Interviewer: The target is 6,7-dimethyl-8-ribityllumazine synthase from Acidimicrobiia.

Target sequence: MASGDERPSPPTTLSGKGLRIAVIRASWNATIVDRLMAGTERALSDFDVDIAERVSVPGCFEIPLACRTLALSGNFDAIIAIGAIIRGETTHYEIVSNVAASGIQAVQLETGIPIAFGVLSVESQDQARARSEGAGGHNVGAEAARVAVEMAQLTADWR

Starting binder sequence: GEYEVYGYLESGYNDRRTFTLFIKNKEGEIVMIAFFNVEIKDDDEYEILSSSFFTPDDELIEPEDLEDEEYSEEFKLVEEAAKEFLKENRR

Backbone model:
Amino acid sequence: MASGDERPSPPTTLSGKGLRIAVIRASWNATIVDRLMAGTERALSDFDVDIAERVSVPGCFEIPLACRTLALSGNFDAIIAIGAIIRGETTHYEIVSNVAASGIQAVQLETGIPIAFGVLSVESQDQARARSEGAGGHNVGAEAARVAVEMAQLTADWR
Amino acid sequence: GEYEVYGYLESGYNDRRTFTLFIKNKEGEIVMIAFFNVEIKDDDEYEILSSSFFTPDDELIEPEDLEDEEYSEEFKLVEEAAKEFLKENRR
């Protein structure tokens, strides 16, 4: 599959007006996660989305269950998962990263509710900052917001 | 006022709360975004565990710049709003 670090600019007509989107964020690594959330907030505002619900969980290990809970509620057209996992000295990094990614994927396939993946799994704080820049830079939270809007519209079109 | 402040409480856990404050001008444009992570203490007190402030272009405003003349009014407004928001949403 493609390298995946750069995405085309969204079309000028992309609008998320009326979409009910929830954002779930991890509390761990709050400084980095706040940067991702700022990008998510800006991007959703640009797409005319008012966030329907904001939820925080302790860490990325808890994100899939929160996603499932919200997806099954029937209240949302898409969910954005925001978090940051930065490699330490143990294998905990790989376990949490794998659980978050596979768990989120399983939930969206099980429920049919798109869940945009805005969870960083990086080797260092510098890598995390490089992926959580302000406007005009690279922000994985902003990219996840775009994906959430696009997938919500795709699933709505084929319902 | 000249500014409007809106807040959103995230569903938290235990005594931990996270909330977001937006400062908007009269035209409805965001002029500052703040994230607060707090711990609720006994006796209706709280401790700010971390906070982050951003421009409308989601650029982080460094702590030393928050007290400078450029942001000092907005910063004071956000701090006052955070106190009131915590009072209204404590229990």

Designer: All structures and binding effects here are computed rather than measured.

Interviewer: Describe the change in predicted affinity from the binder mutation E10A.

Designer: It rises. The loop glutamate lies against target R25, R54 and V55, and alanine keeps only the last two. Binder T18 gains a hydrogen bond to target S56, while binder S11 loses one. A shorter side chain may fit better here. This variant becomes the current lead.

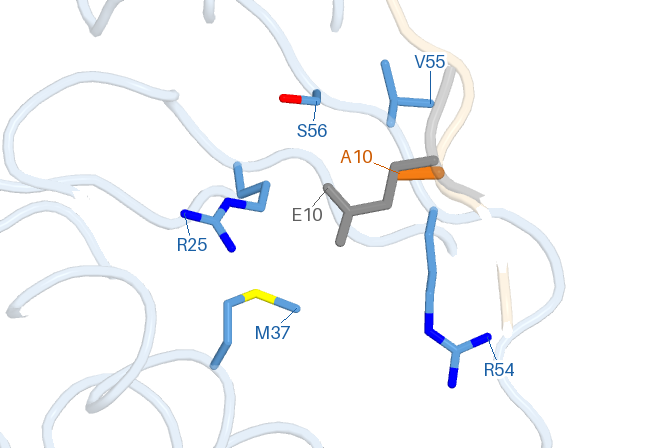
E10A beside target R25, R54, V55 and S56, with the old side chain gray, the new one orange and target residues blue. In every panel, a dashed line is a polar contact in that particular model; the description keeps to bonds found in a majority of the models.

Interviewer: Might S11K be expected to bind more poorly?

Designer: No, it should bind better. Lysine replaces serine's hydrogen bond to target E53 with packing and a salt bridge, and the loop keeps its backbone bonds to target R54 and S56. The charge pairing plausibly outweighs the loss of binder T18's bond to S56. The lysine stays.

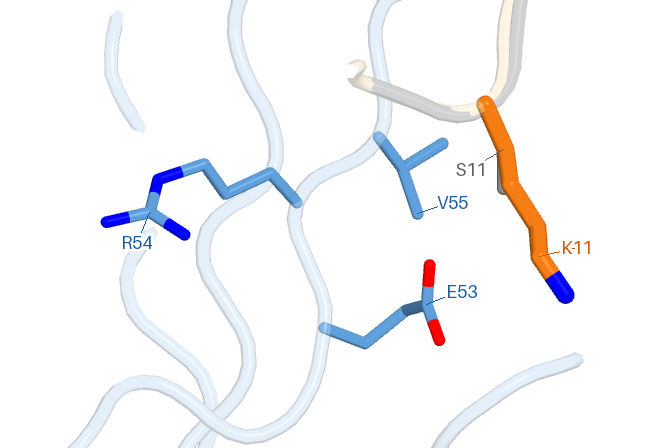
S11K beside target E53, R54 and V55.

Interviewer: Suppose F54E and E59D are introduced together. What happens?

Designer: Binding probably weakens drastically, with no reliable placement of the binder. Its F54, on the fourth strand, rests on the target helix at D34, R35 and A38, whereas its E59 only grazes target G134 and A135. I suspect swapping the ring for an acid near D34, but the pair obscures the cause. Neither is kept.

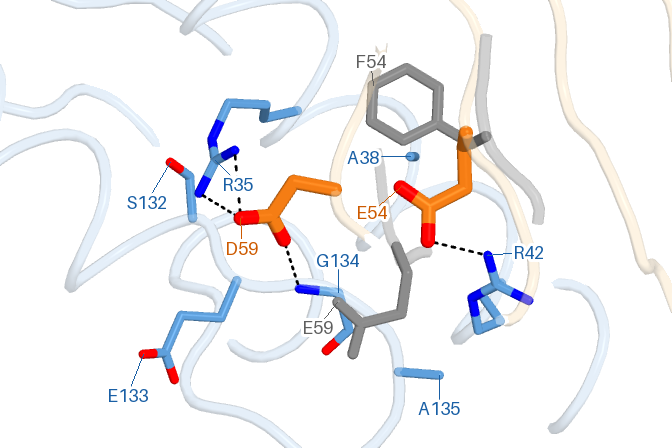
F54E and E59D near target R35, A38, R42, G134 and A135.

Interviewer: Say what S52K does to the interaction.

Designer: It is predicted to loosen it severely, leaving no convincing complex. This fourth-strand serine sits against target D34 and hydrogen-bonds to it. Lysine complements the charge but may be too long for the space, so serine remains.

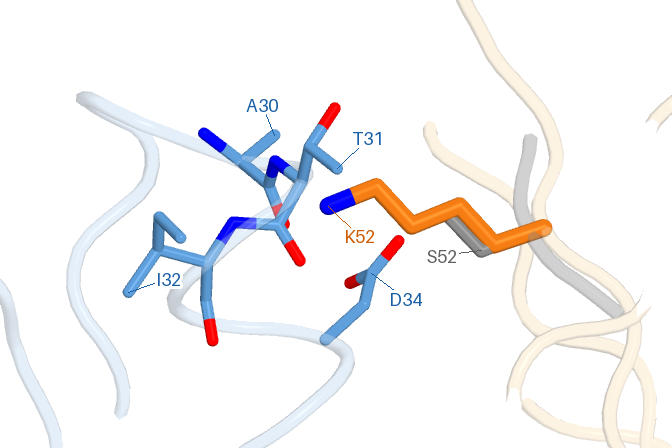
S52K overlaid on the earlier design's pose, near target A30, T31 and D34.

Interviewer: Is A10L likely to make the binder stickier?

Designer: No, likely far less sticky. Leucine adds contacts with target R25 and S56 to those with R54 and V55. Like the original glutamate, it reaches R25 and fares worse than alanine, suggesting that bulk is unwelcome here. We keep alanine.

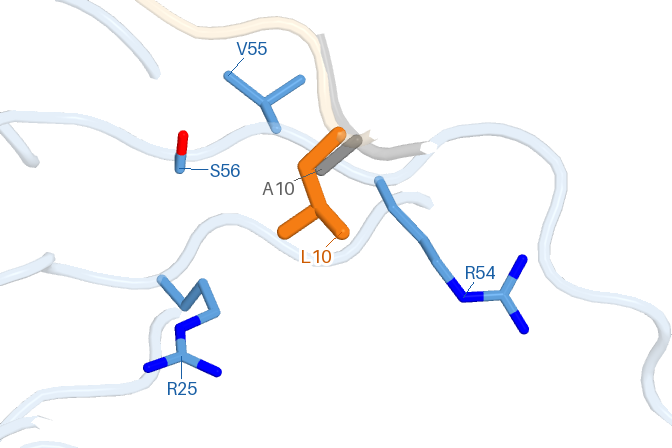
A10L beside target R25, R54, V55 and S56.

Interviewer: Does combining I33Q and I40F weaken binding?

Designer: No, the prediction is that it strengthens it. Neither third-strand isoleucine has a lasting target contact, nor does the new phenylalanine. Glutamine brushes target A38 and E41, and binder T18 regains its bond to target S56. A polar group may suit that spot, though neither mutation can be credited alone. Both join the current lead.

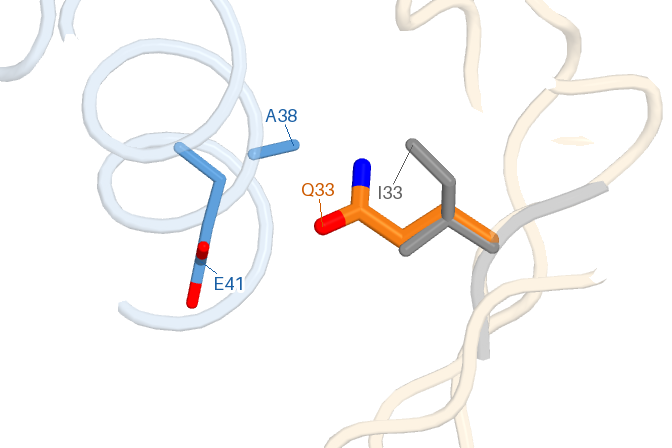
I33Q beside target A38 and E41.

Interviewer: How does predicted affinity change with A10D and T18V?

Designer: It rises. Aspartate gives up alanine's contact with target V55, stays against R54, and hydrogen-bonds to both the side chain and backbone of S56. Valine, on the binder's second strand, keeps threonine's packing on target R25 but cannot hydrogen-bond to S56. The short acid seems to take over that job, although their contributions are inseparable. Both carry forward.

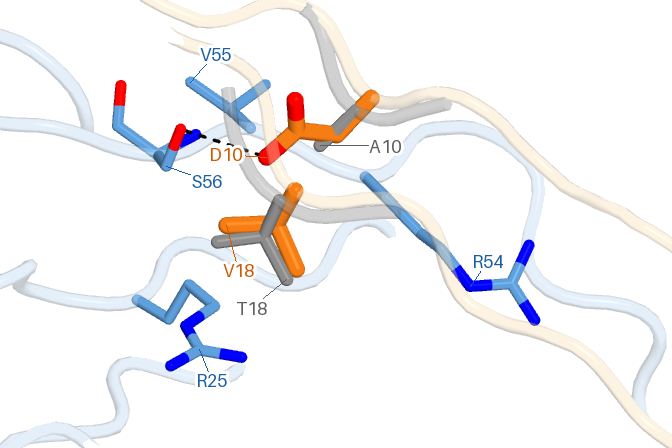
A10D and T18V beside target R25, R54, V55 and S56.

Interviewer: Might P56A bind more poorly?

Designer: No, better binding is expected. The loop proline has no persistent target contact, but alanine's backbone hydrogen-bonds to target R42. Binder I30 also gains packing and a backbone bond there, and binder K24 bonds to target S45, while binder F22 leaves target E41. Removing proline's constraint may let the binder settle differently. This becomes the current lead.

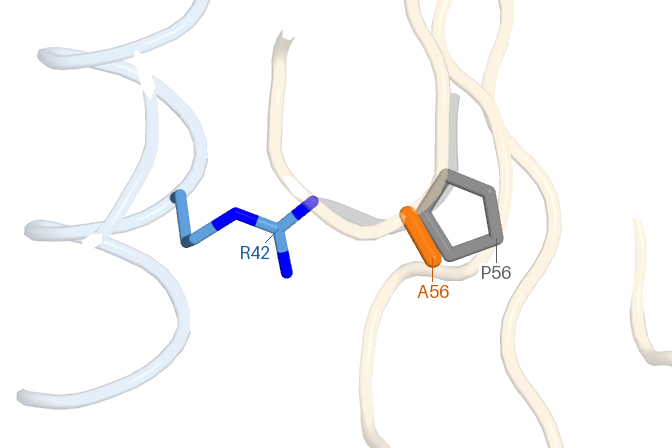
P56A beside target R42.

Interviewer: Suppose we introduce K26E. What happens to binding?

Designer: Probably little. Neither residue at this loop position engages the target, which may be why reversing the charge is tolerated. Binder Y13 loses its packing on target S27 without evident cost. The mutation is not adopted.

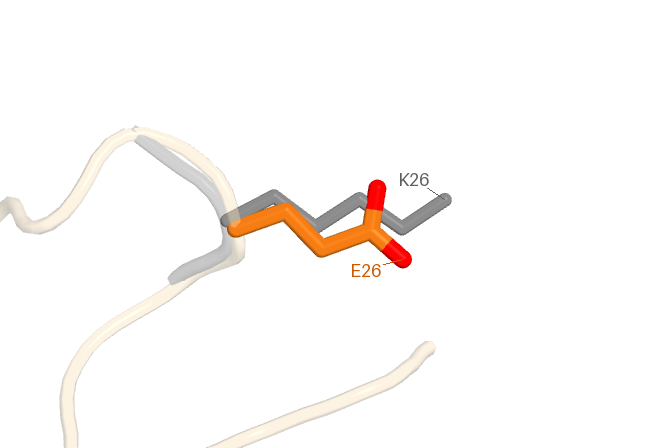
K26E, with no target residue close enough to draw.

Interviewer: What does S50G do to the interaction?

Designer: Nothing notable in the prediction. Neither serine nor glycine holds a target contact from this fourth-strand position, and binder Y13 again slips off target S27. The current lead stands.

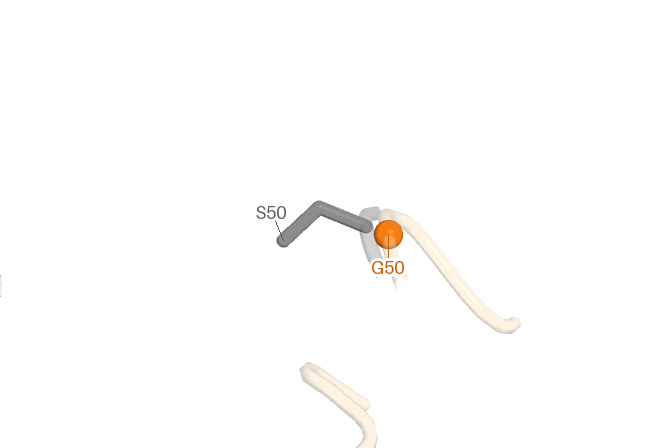
S50G, with no target residue within drawing range.

Interviewer: Is Y8W likely to make it stickier?

Designer: No, likely less sticky. Both rings rest on target R54 from the binder's first strand. However, binder K24 and I30 lose their hold on target S45 and R42, and binder F22 returns to target E41. The larger ring may shift the binder's seating, so tyrosine stays.

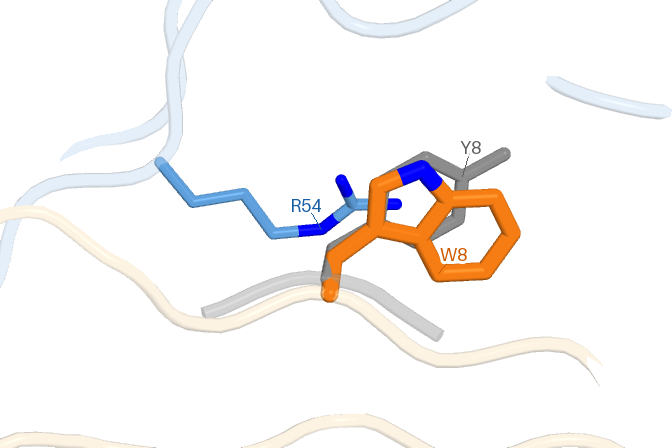
Y8W beside target R54.

Interviewer: Does V38I weaken binding?

Designer: No, modelled binding looks unaffected. The extra carbon on the third strand creates no target contact, and valine has none to lose. We leave it as valine.

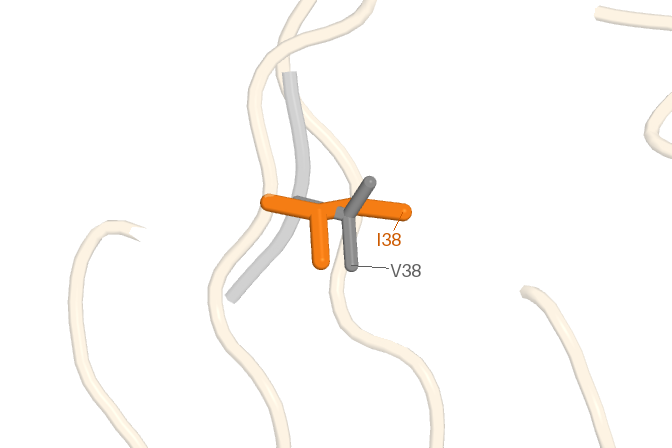
V38I, with no target residue nearby to draw.

Interviewer: Describe predicted affinity after L21V and R90L.

Designer: It holds steady. Binder positions 21, on the second strand, and 90, near the chain's end, make no sustained target contact before or after. Neither mutation is retained.

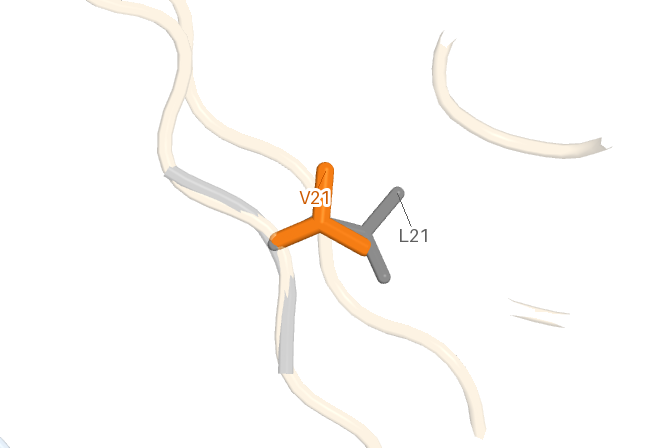
L21V, with no target residue close enough to show.

Interviewer: Might G12Q bind more poorly?

Designer: Yes, far poorer binding is expected, with no dependable binding arrangement. The glycine only skims target S56, but it adjoins binder K11, whose backbone pairs with the target strand. That loop may need glycine's tiny size or unusual backbone angles, so it stays.

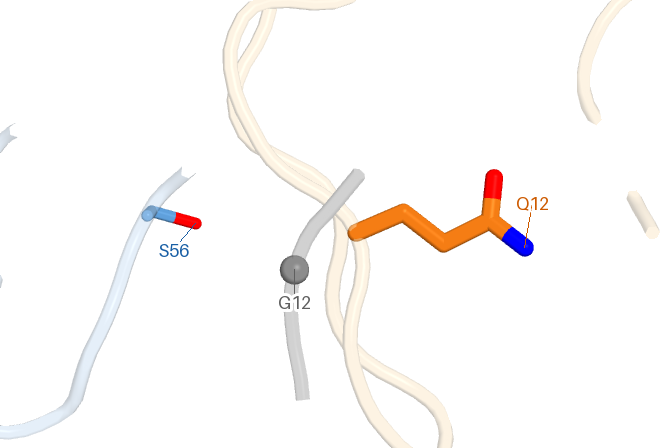
G12Q overlaid on the earlier design's pose, beside target S56.

Interviewer: Suppose N14A and T55P go in together. What then?

Designer: Binding probably weakens sharply. Binder position 14 stays clear of the target, while proline loses threonine's glancing contact with target R42. Binder K24 and I30 again release target S45 and R42, as binder F22 meets target E41. Proline might distort the loop following binder F54, but N14A could contribute too. Both are dropped.

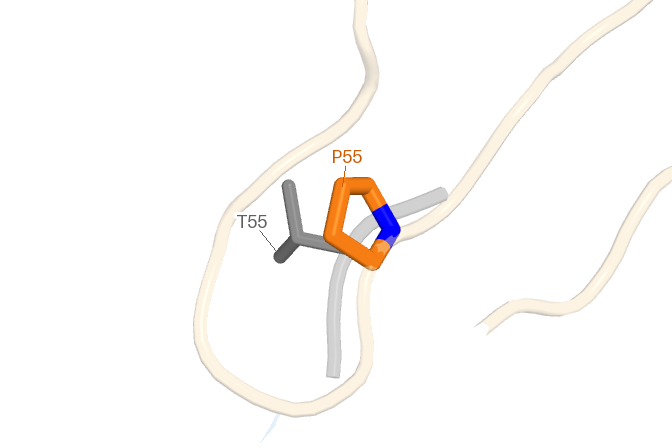
T55P, with no target residue within drawing range.

Interviewer: Say what N25D does to the interaction.

Designer: It is predicted to hold as before. Neither loop residue settles against the target. Binder E29 comes near the like-charged target D46, apparently without much penalty. The current lead is unchanged.

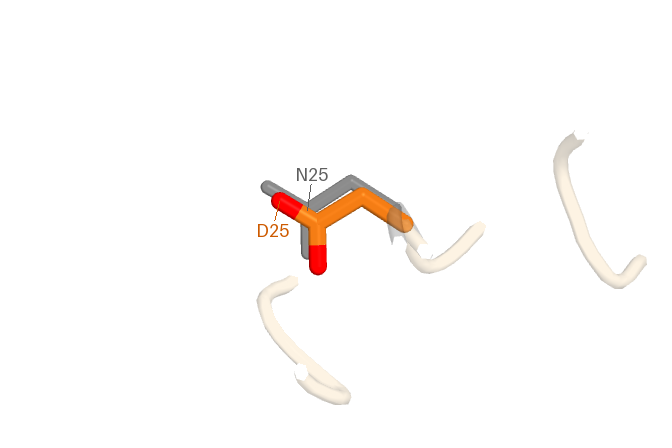
N25D, with no target residue nearby to draw.

Interviewer: Are T20V and N37V together likely to make it stickier?

Designer: No, likely much less sticky, and the binder's placement becomes uncertain. On the second strand, T20 lightly touches target E41 and R54; on the third, N37 skirts target R25, A30 and D34. Valines could leave those charged neighbors without polar partners, though either mutation might be responsible. Neither goes forward.

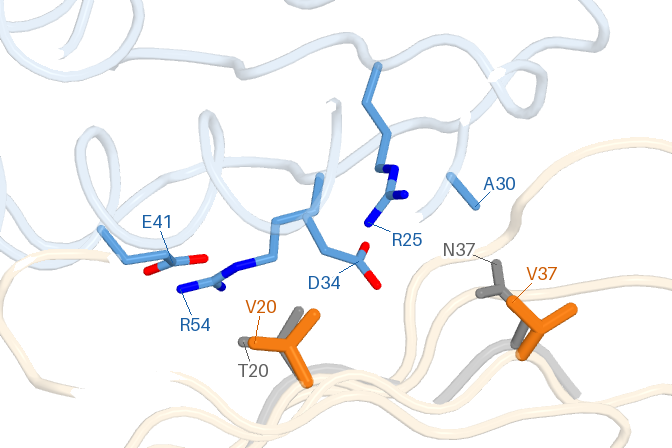
T20V and N37V overlaid on the earlier design's pose, near target R25, A30, D34, E41 and R54.

Interviewer: Does D58E weaken binding?

Designer: Yes, according to the prediction. Both loop acids form a salt bridge with target R42 and lie against A38, R42 and G134. Yet binder K24 and I30 lose their contacts with target S45 and R42, while binder F22 gains target E41. The extra length may preserve the bridge at its neighbors' expense. Aspartate stays.

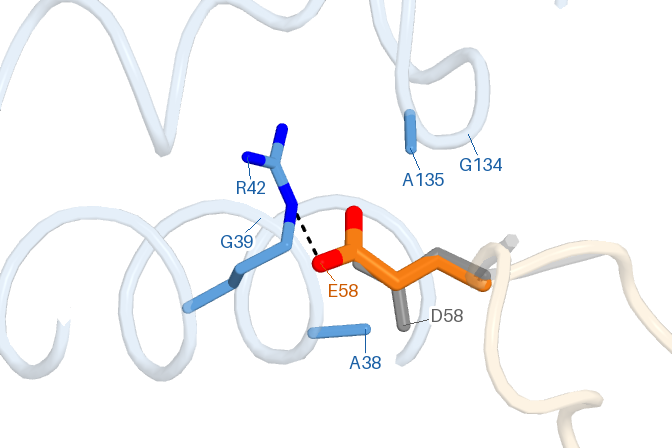
D58E beside target A38, R42, G134 and A135.

Interviewer: Which design is best overall?

Designer: The variant carrying E10D, S11K, T18V, I33Q, I40F and P56A. Its interface is confidently modelled, and its predicted binding is far better than at the start.

Final sequence: GEYEVYGYLDKGYNDRRVFTLFIKNKEGEIVMQAFFNVEFKDDDEYEILSSSFFTADDELIEPEDLEDEEYSEEFKLVEEAAKEFLKENRR

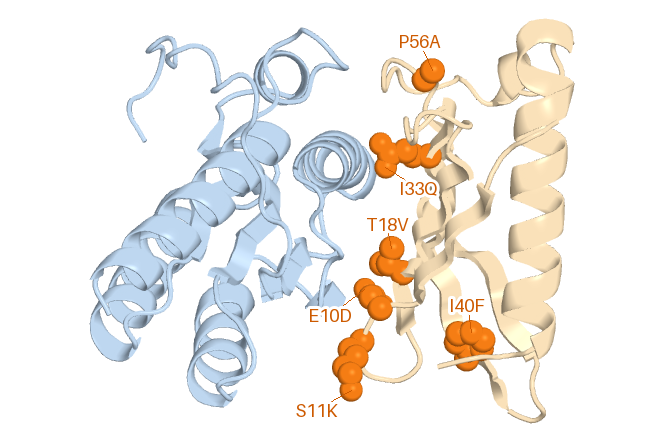
The final complex, with the target pale blue, the binder pale orange and side chains that differ from the start as orange spheres.

Interviewer: What does this target want from a binder?

Designer: Along the target's E53 to S56 strand, the predictions favor a short hydrogen-bonding acid at binder position 10, lysine at 11 near target E53 with its backbone paired to the strand, and glycine at 12. Binder Y8 and Y13 flank these, resting on target R54 and around target P58.

Against the target helix, they favor the binder's aromatic F35 and F54, a small polar S52 facing target D34, and perhaps polar residues at 20, 33 and 37. Target R42 is best served by binder D58 and the backbones of I30 and A56, supported by binder K24 bonding to target S45 and binder D57 to target A135.

They disfavor bulk at binder positions 10, 12 and 52, enlarging Y8 or D58, and proline at 56 or possibly 55. Even an added contact or a preserved salt bridge can accompany weaker predicted binding.